Substitution by substitution: a nanobody against SdhE

The starting design is a 117-residue nanobody set against helices and an adjoining loop of its target, the FAD assembly factor SdhE from Alphaproteobacteria.

Target sequence: MQDVEIYKKKLMFRAWHRGMKELDLLMGTFAQDELAGLEGDELAQFERLIDSEDNDLLNYFNGKQAVPSALAGTVFERIKAQVFTPDKYGKNL

Starting nanobody sequence: QVQLVESGGGLVQPGGSLRLSCAASRSLSDFVAAGWYRQAPGKERESVASHFSGGLILYADSVKGRFTISRDNAKNTVYLQMNSLKPEDTAVYYCTTVDGETFEASWGQGTQVTVSS

Co-folded model of the target and the binder:
């Protein structure tokens, strides 16, 4: 219980602090909305995406590179299709 | 602080086209994202199109192939070209921007798009 909560808090921080602003926004907003509900395979899929290099990940999302099978799945598609709600996100996220 | 002014909405028949404009009071380079949202009566606000600072563009599935988001950096203006309009596209369309430093969002007042025969 506590270990999973600490793990998710670490992922949340990493999602917002990648250093490439558009990926920070894309990954961070997904994490803020969905990470608490991710379990099992979906949680592992999210971590693999978070572990990906910024330029590669951007190219997967914009379609310039095919997404590897290890990163493909429902979480990748949900991030790409997310309902972006900017009112929920303010400074110091 | 940023001001966003939408224009270009109106009444159009199904199959028609409209082009929405959103003039920003600051350089578009200040934003990590700019985009369009819409809200139909009795429905939740939904993303339509988003243009990120690095070139990533995302569209809602319902508008892919029909709508095109673009920017004119010299005019600090974001556009939404809407083709093949359907009654389901009827909504108030809002321009949004996300600050690249604070990730704070700004919204325009909205422009009405009505698609009706």

Numbering runs sequentially along each chain, not by an antibody scheme. The nanobody's Val32 (CDR1), Phe52 (CDR2) and Val98 and Phe103 (CDR3) gather around the target's Lys21, Glu22 and Leu25, while its framework Tyr37 hydrogen-bonds to the backbone of target Phe84.

All structures here, and all verdicts on whether binding rises, falls or holds, are computed rather than measured. Each candidate is built from and compared with the reference, the best design so far. Substitutions are always in the nanobody.

1. Phe52 rests on target Glu22 and Leu25, and Phe103 on target Trp16, Asp24 and Leu25. What happens with Phe52Val and Phe103Gly? Result: predicted affinity falls steeply, and the model cannot place the nanobody reliably. Removing both rings probably leaves too little nonpolar contact, though their shares cannot be separated.

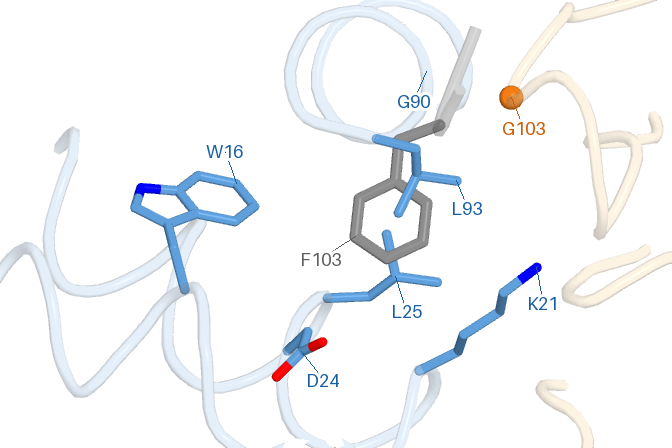
Phe103Gly near target Trp16, Asp24 and Leu25, with the old side chain gray, the new residue orange and target residues blue. Throughout, dashed lines are the polar contacts of just the one model drawn; the text goes by what most predictions agree on, which may be fewer bonds.

2. Gly54 makes a backbone hydrogen bond to target Glu22, and nanobody Leu58 grazes target Leu26 and Lys80. How do Gly54Thr and Leu58Glu fare? Result: the candidate is far less likely to bind, by the model. No trustworthy pose emerges. Threonine may strain the CDR2 turn, or glutamate may sit poorly beside a leucine.

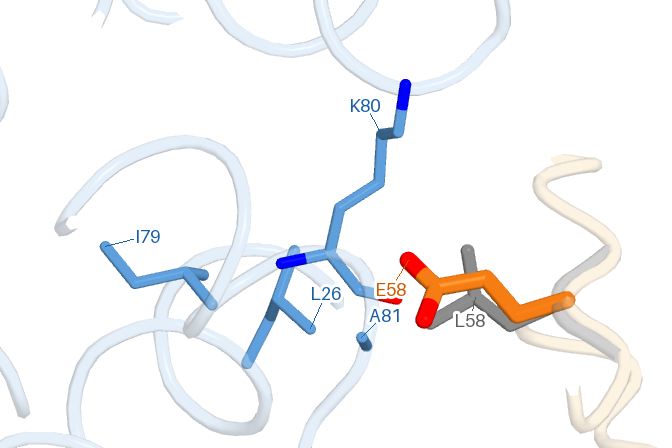
Leu58Glu, laid onto the earlier pose, near target Leu26 and Lys80.

3. Gly100, in CDR3, hydrogen-bonds through its backbone to target Lys21. What does Gly100Asp do? Result: the modelled interface improves, and this candidate becomes the reference. Aspartate keeps the backbone bond and adds a salt bridge to the same lysine, the likely source of the gain.

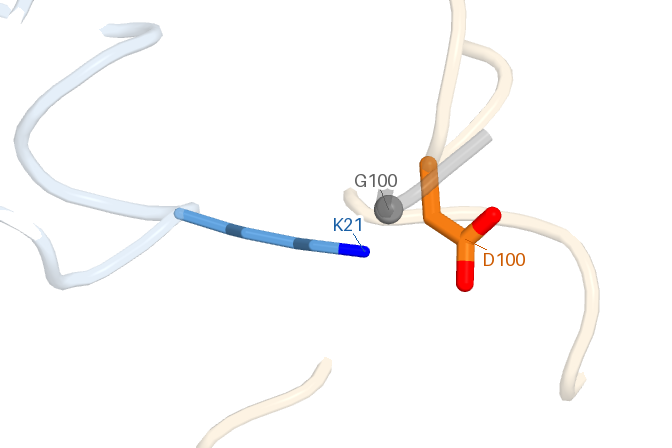
Gly100Asp beside target Lys21.

4. Leu56, in CDR2, lies against target Phe61 and Asn62, its backbone bonded to target Glu22. What follows from Leu56Trp? Result: predicted affinity falls. Tryptophan reaches more of the target, including Leu26 and Leu58, but the backbone bonds from nanobody positions 55 and 56 to Glu22 disappear. Its bulk may displace the loop.

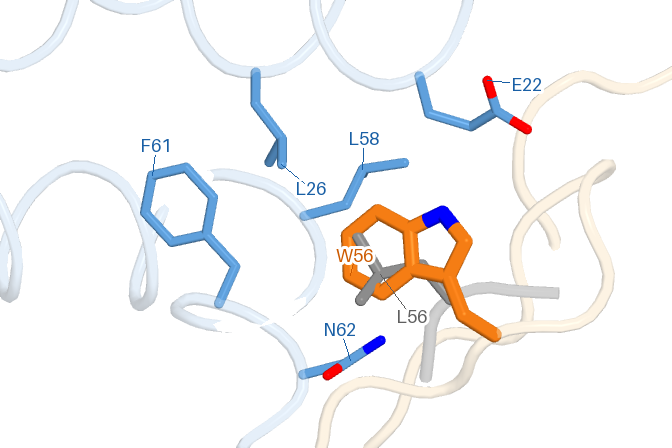
Leu56Trp among target Glu22, Leu26, Leu58, Phe61 and Asn62.

5. Val32 touches target Lys21, and nanobody Leu58 touches target Phe61. What about Val32Phe with Leu58Trp? Result: the modelled interface deteriorates badly. Phe32 adds target Glu22 and Leu25, and Trp58 reaches the target's Gln82 to Thr85, but the pose moves and nanobody Tyr37 loses its bond to target Phe84. The rings seem to fit only by repositioning the binder.

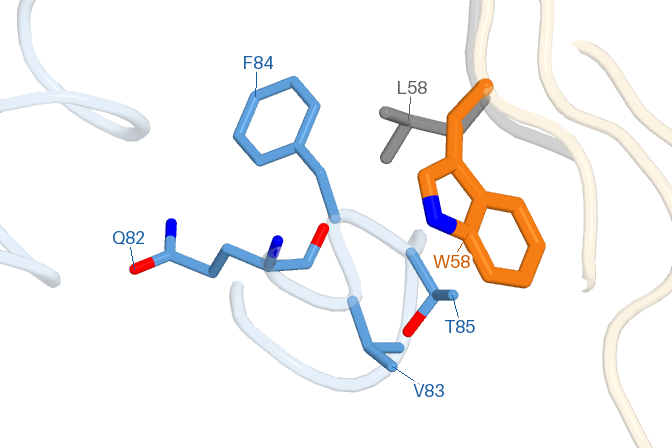
Leu58Trp near target Gln82 to Thr85, with the old binder laid onto the new pose.

6. Ser53 only brushes target Glu22, to which Gly54 is bonded. Where do Ser53Leu and Gly54Arg lead? Result: binding is less likely, by the model. Leu53 stays marginal, while Arg54 keeps the backbone bond and meets target Met20 without forming a salt bridge. Neighbouring Gly55 loses its bond to Glu22, suggesting a disturbed turn.

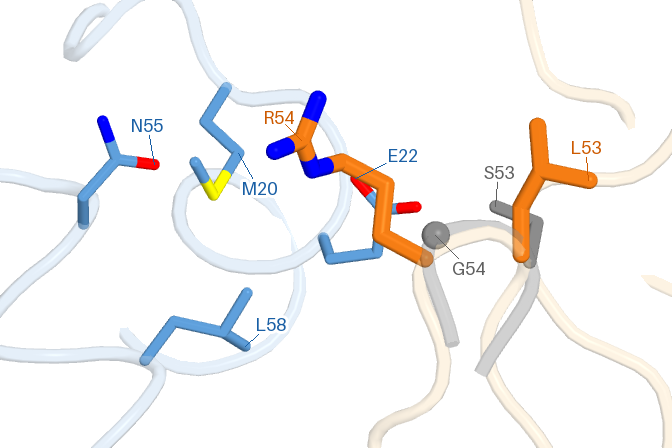
Gly54Arg and Ser53Leu near target Met20 and Glu22.

7. Glu101 has no lasting target contact in the reference. Does Glu101Asp matter? Result: predicted affinity is about unchanged, and the reference stays. Aspartate keeps the charge and only skims target Lys21, so there is probably little to gain or lose.

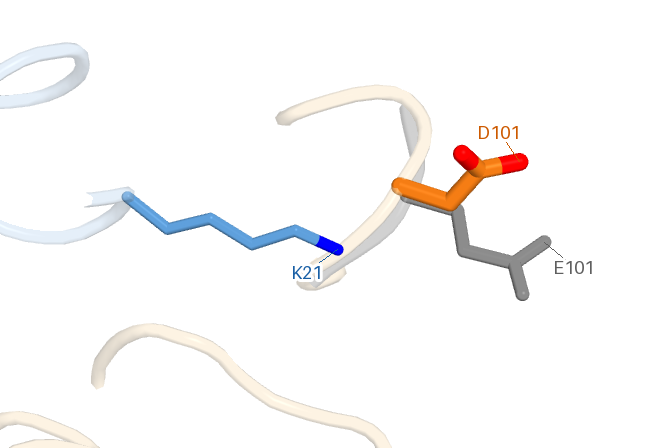
Glu101Asp near target Lys21.

8. Phe103 now contacts target Trp16, Lys21, Asp24, Leu25, Gly90 and Lys91. What comes of Phe103Trp? Result: the modelled interface holds roughly level, so the reference is kept. Tryptophan retains Trp16, Asp24 and Leu25 and trades the others for target Tyr89. One ring apparently serves about as well as the other.

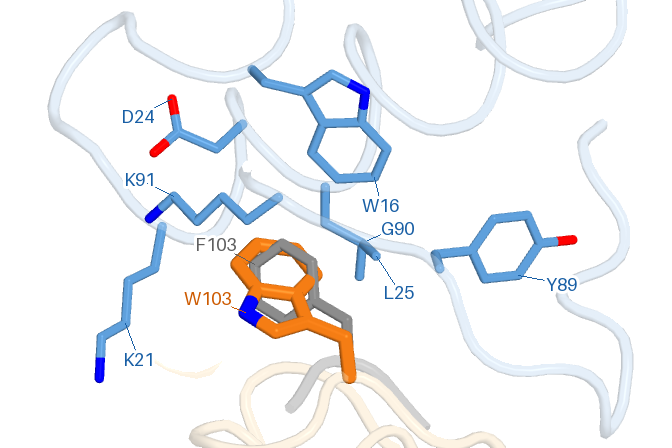
Phe103Trp among target Trp16, Asp24, Leu25 and Tyr89.

9. Ala33 lightly touches target Leu25, and Phe52 covers target Glu22, Leu25 and Leu26. How does the model judge Ala33Ile with Phe52His? Result: predicted affinity drops sharply, and no dependable placement is found. Polar histidine may suit the two leucines poorly, or isoleucine may crowd the interface.

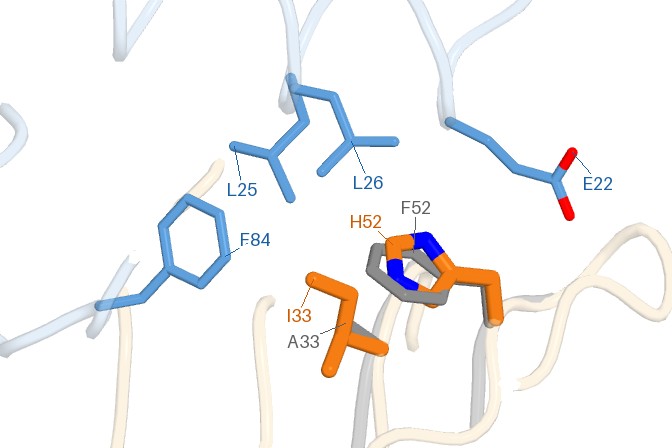
Phe52His and Ala33Ile near target Glu22, Leu25, Leu26 and Phe84.

10. Phe103 spreads across the target patch around Trp16 and Leu25. What is the effect of Phe103Ala? Result: the modelled interface deteriorates. Alanine meets only target Tyr89 and Leu93, and the nanobody's Tyr37, Gly55 and Leu56 lose hydrogen bonds. A methyl group is probably too small to steady this edge of the interface.

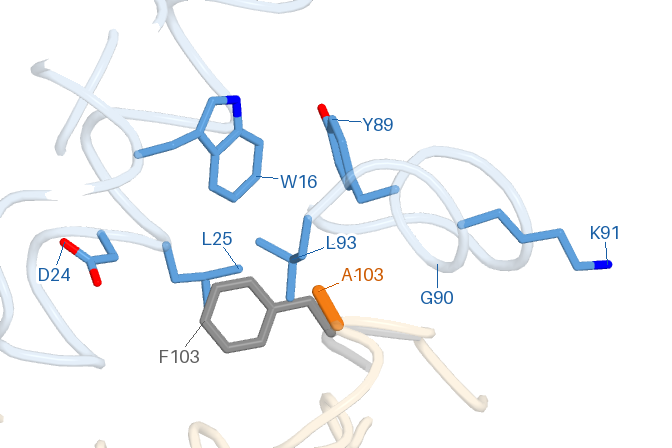
Phe103Ala near target Trp16, Leu25, Tyr89 and Leu93.

11. Ser53 sits at the fringe of target Glu22, and Asp100 pairs with target Lys21. What do Ser53Thr and Asp100Tyr bring? Result: binding becomes much less likely, by the model. Thr53 remains peripheral, while Tyr100 leans on the lysine with neither salt bridge nor backbone bond. That loss is a plausible cause, though threonine may contribute.

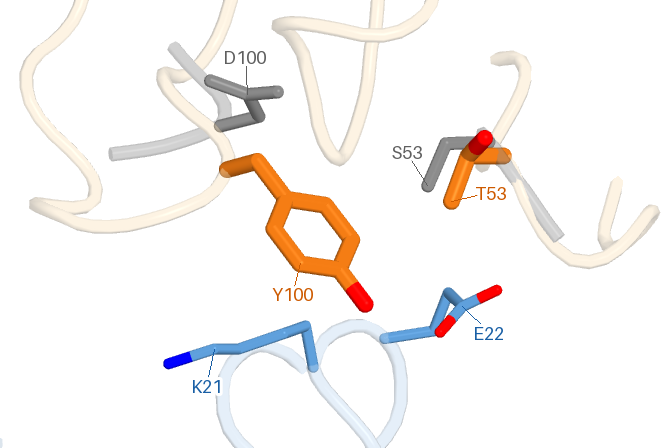
Asp100Tyr and Ser53Thr near target Lys21 and Glu22.

12. Phe52 covers target Glu22, Leu25 and Leu26, and Ala105 contacts target Phe84 and Thr85. How do Phe52Arg and Ala105Gly play out? Result: predicted affinity falls. Arg52 forms a salt bridge with Glu22 and bonds to the backbone of target Lys80, but Gly105 hardly reaches the target. The pose shifts and nanobody Tyr37 loses its Phe84 bond, so the new polar contacts apparently do not repay the losses.

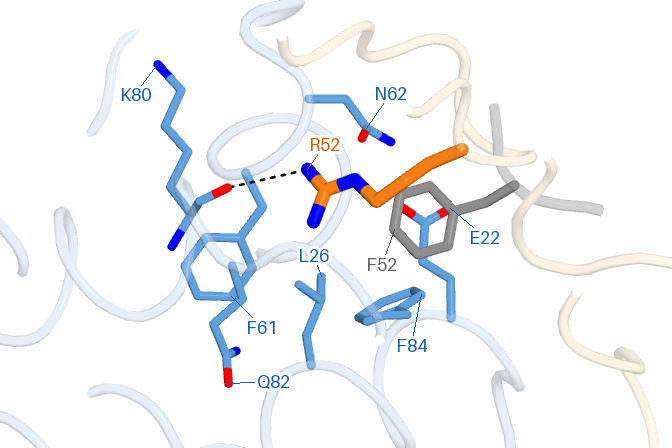
Phe52Arg near target Glu22, Leu26, Lys80 and Phe84.

13. Ile57 grazes target Asn62, while Ala105 rests against target Phe84 and Thr85. What happens with Ile57Tyr and Ala105Gly? Result: the modelled interface deteriorates. Tyr57 gains a backbone bond to Asn62, but the nanobody's Gly105, Val98 and Trp107 all lose contacts with Phe84. Both candidates carrying Gly105 do worse, hinting that the methyl group helps, although it is never removed alone.

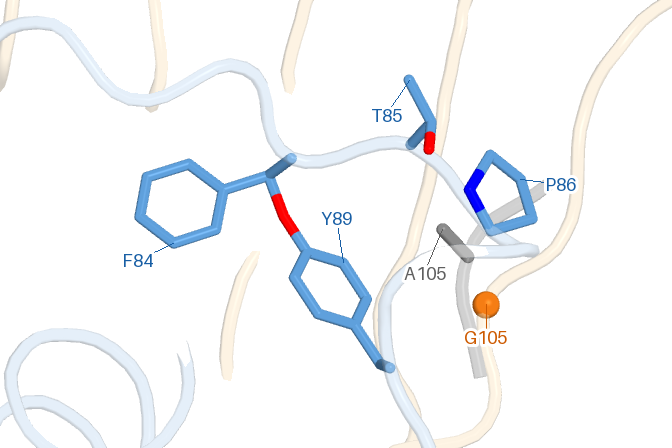
Ala105Gly near target Phe84, Thr85, Pro86 and Tyr89.

14. Nanobody Leu58 touches target Phe61, and Asp100 holds target Lys21. What about Leu58Tyr with Asp100Glu? Result: this candidate is less likely to bind, by the model. Tyr58 meets target Val83 instead, and Glu100 touches Lys21 without the salt bridge or backbone bond. Side-chain length may matter as well as charge, but tyrosine could share the blame.

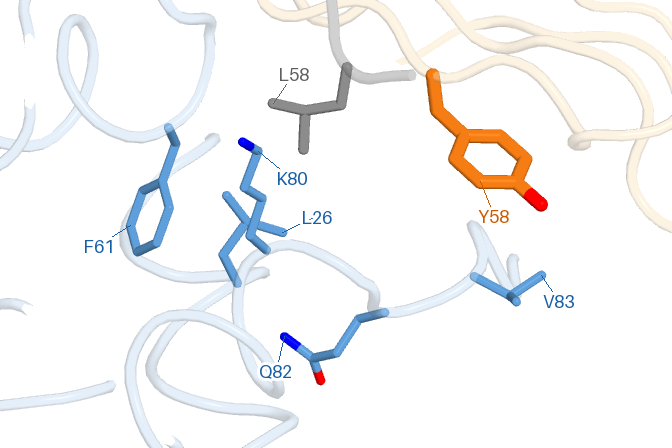
Leu58Tyr near target Phe61, Lys80 and Val83.

15. Leu56 contacts target Glu22, Phe61 and Asn62, and Phe103 the patch around target Trp16. How do Leu56Ile and Phe103Trp fare together? Result: predicted affinity falls. Both keep many of their contacts, but the pose changes and nanobody Gly55 loses its bond to Glu22. Since Phe103Trp alone is neutral, suspicion rests on isoleucine, which branches close to the backbone, or on the combination.

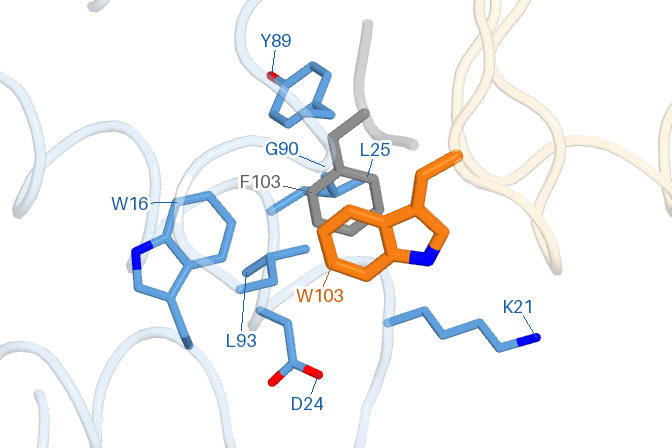
Phe103Trp near target Trp16, Asp24, Leu25 and Leu93.

16. Val98 lies against target Leu25 and Phe84, and Phe103 against target Trp16, Leu25 and their neighbours. What follows from Val98Ile with Phe103Leu? Result: the modelled interface improves greatly, and the candidate becomes the reference. In a shifted pose, Ile98 contacts target Phe84, Pro86 and Tyr89, and Leu103 only Tyr89. Nanobody Ala33 gains Phe84, and Tyr37 gains Pro86. The pair probably seats the binder more snugly on this hydrophobic stretch, though neither substitution can be credited alone.

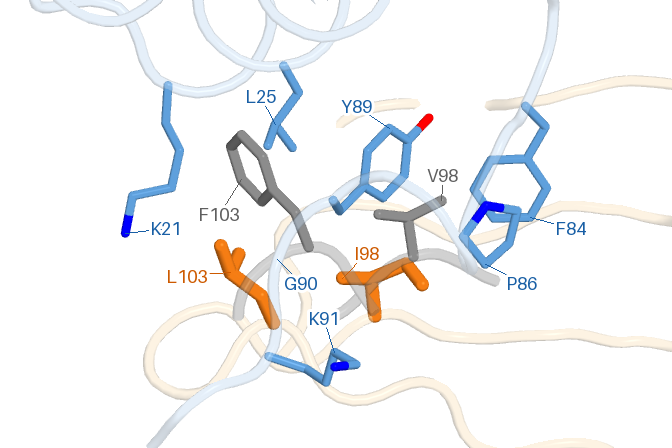
Phe103Leu and Val98Ile near target Leu25, Phe84, Pro86 and Tyr89.

17. Leu103 now rests on target Tyr89. What does Leu103His do? Result: predicted affinity falls a long way. Histidine contacts target Trp16 and Leu25 instead, the pose moves, and the nanobody's Ala33 and Ser47 lose target Phe84. The polar ring seems unable to support the arrangement that leucine allows.

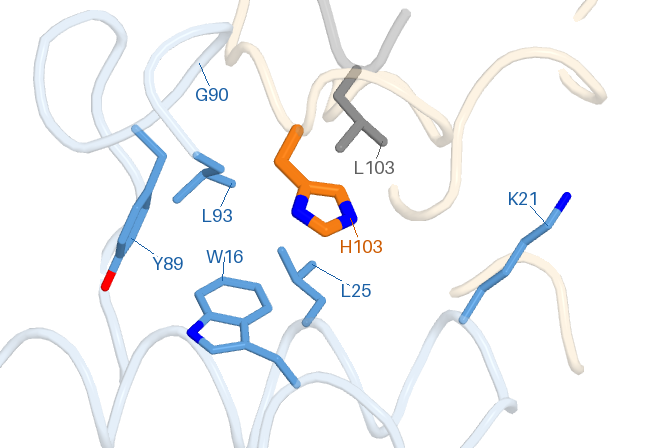
Leu103His among target Trp16, Leu25 and Tyr89.

18. Ile98 spans target Phe84, Pro86 and Tyr89. How does its isomer fare in Ile98Leu? Result: the modelled interface deteriorates severely. Leucine keeps only Tyr89, and nanobody Ser50 loses its hydrogen bond to the backbone of target Val83. With size and hydrophobicity matched, the position of the branch is the likely difference.

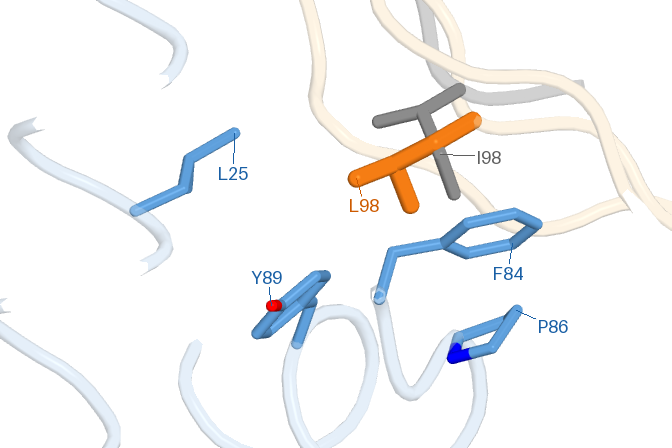
Ile98Leu near target Phe84, Pro86 and Tyr89.

19. Nanobody Leu58 now sits among target Leu26, Lys80 and Val83. What comes of Leu58Met? Result: binding is far less likely, by the model. Methionine exchanges Val83 for target Phe61, the pose shifts, and nanobody Ala33 loses target Phe84. An unbranched, flexible chain may brace this site less well.

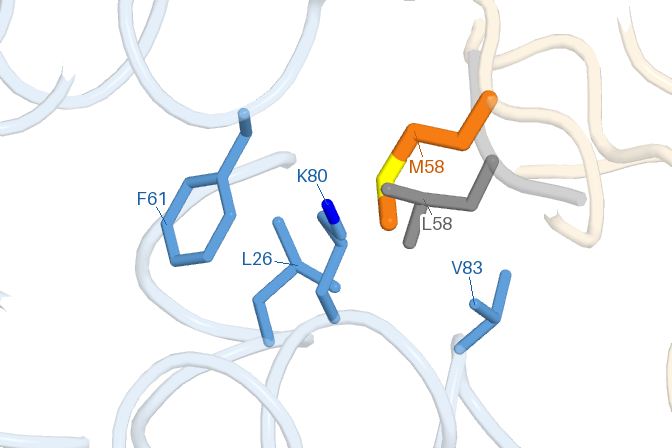
Leu58Met among target Leu26, Phe61, Lys80 and Val83.

The best design overall is candidate 16, carrying Gly100Asp, Val98Ile and Phe103Leu. Its predicted affinity is far above that of the start, and its interface is modelled with confidence.

Final nanobody sequence: QVQLVESGGGLVQPGGSLRLSCAASRSLSDFVAAGWYRQAPGKERESVASHFSGGLILYADSVKGRFTISRDNAKNTVYLQMNSLKPEDTAVYYCTTIDDETLEASWGQGTQVTVSS

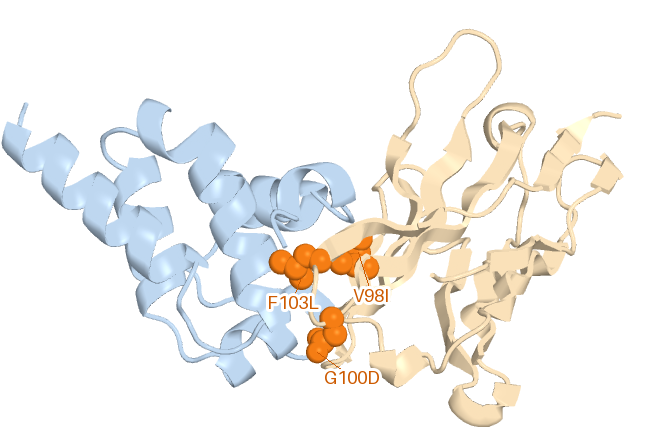
The whole final complex, with the target pale blue, the nanobody pale orange and side chains that differ from the start as orange spheres.

For this target, the predictions favor close hydrophobic packing against its Val83, Phe84, Pro86 and Tyr89. The nanobody supplies this with isoleucine at 98 paired with leucine at 103, and with leucine at 58, supported by Ala33, Tyr37, Ser47, Ser50 and Thr96. Target Lys21 is best met by the short acidic chain of Asp100. Target Glu22 and Asn62 take backbone hydrogen bonds from nanobody residues 54 to 57, where the favored designs keep glycine at 54 and leucine at 56, with Phe52 alongside.

The predictions disfavor tryptophan at 56, leucine at 98, alanine or histidine at 103, and methionine at 58. They also count against replacing Phe52, Gly54, Asp100 or Ala105, though that evidence comes from paired substitutions. Extra bulk or a new salt bridge does not appear to pay when it comes with the loss of existing backbone bonds.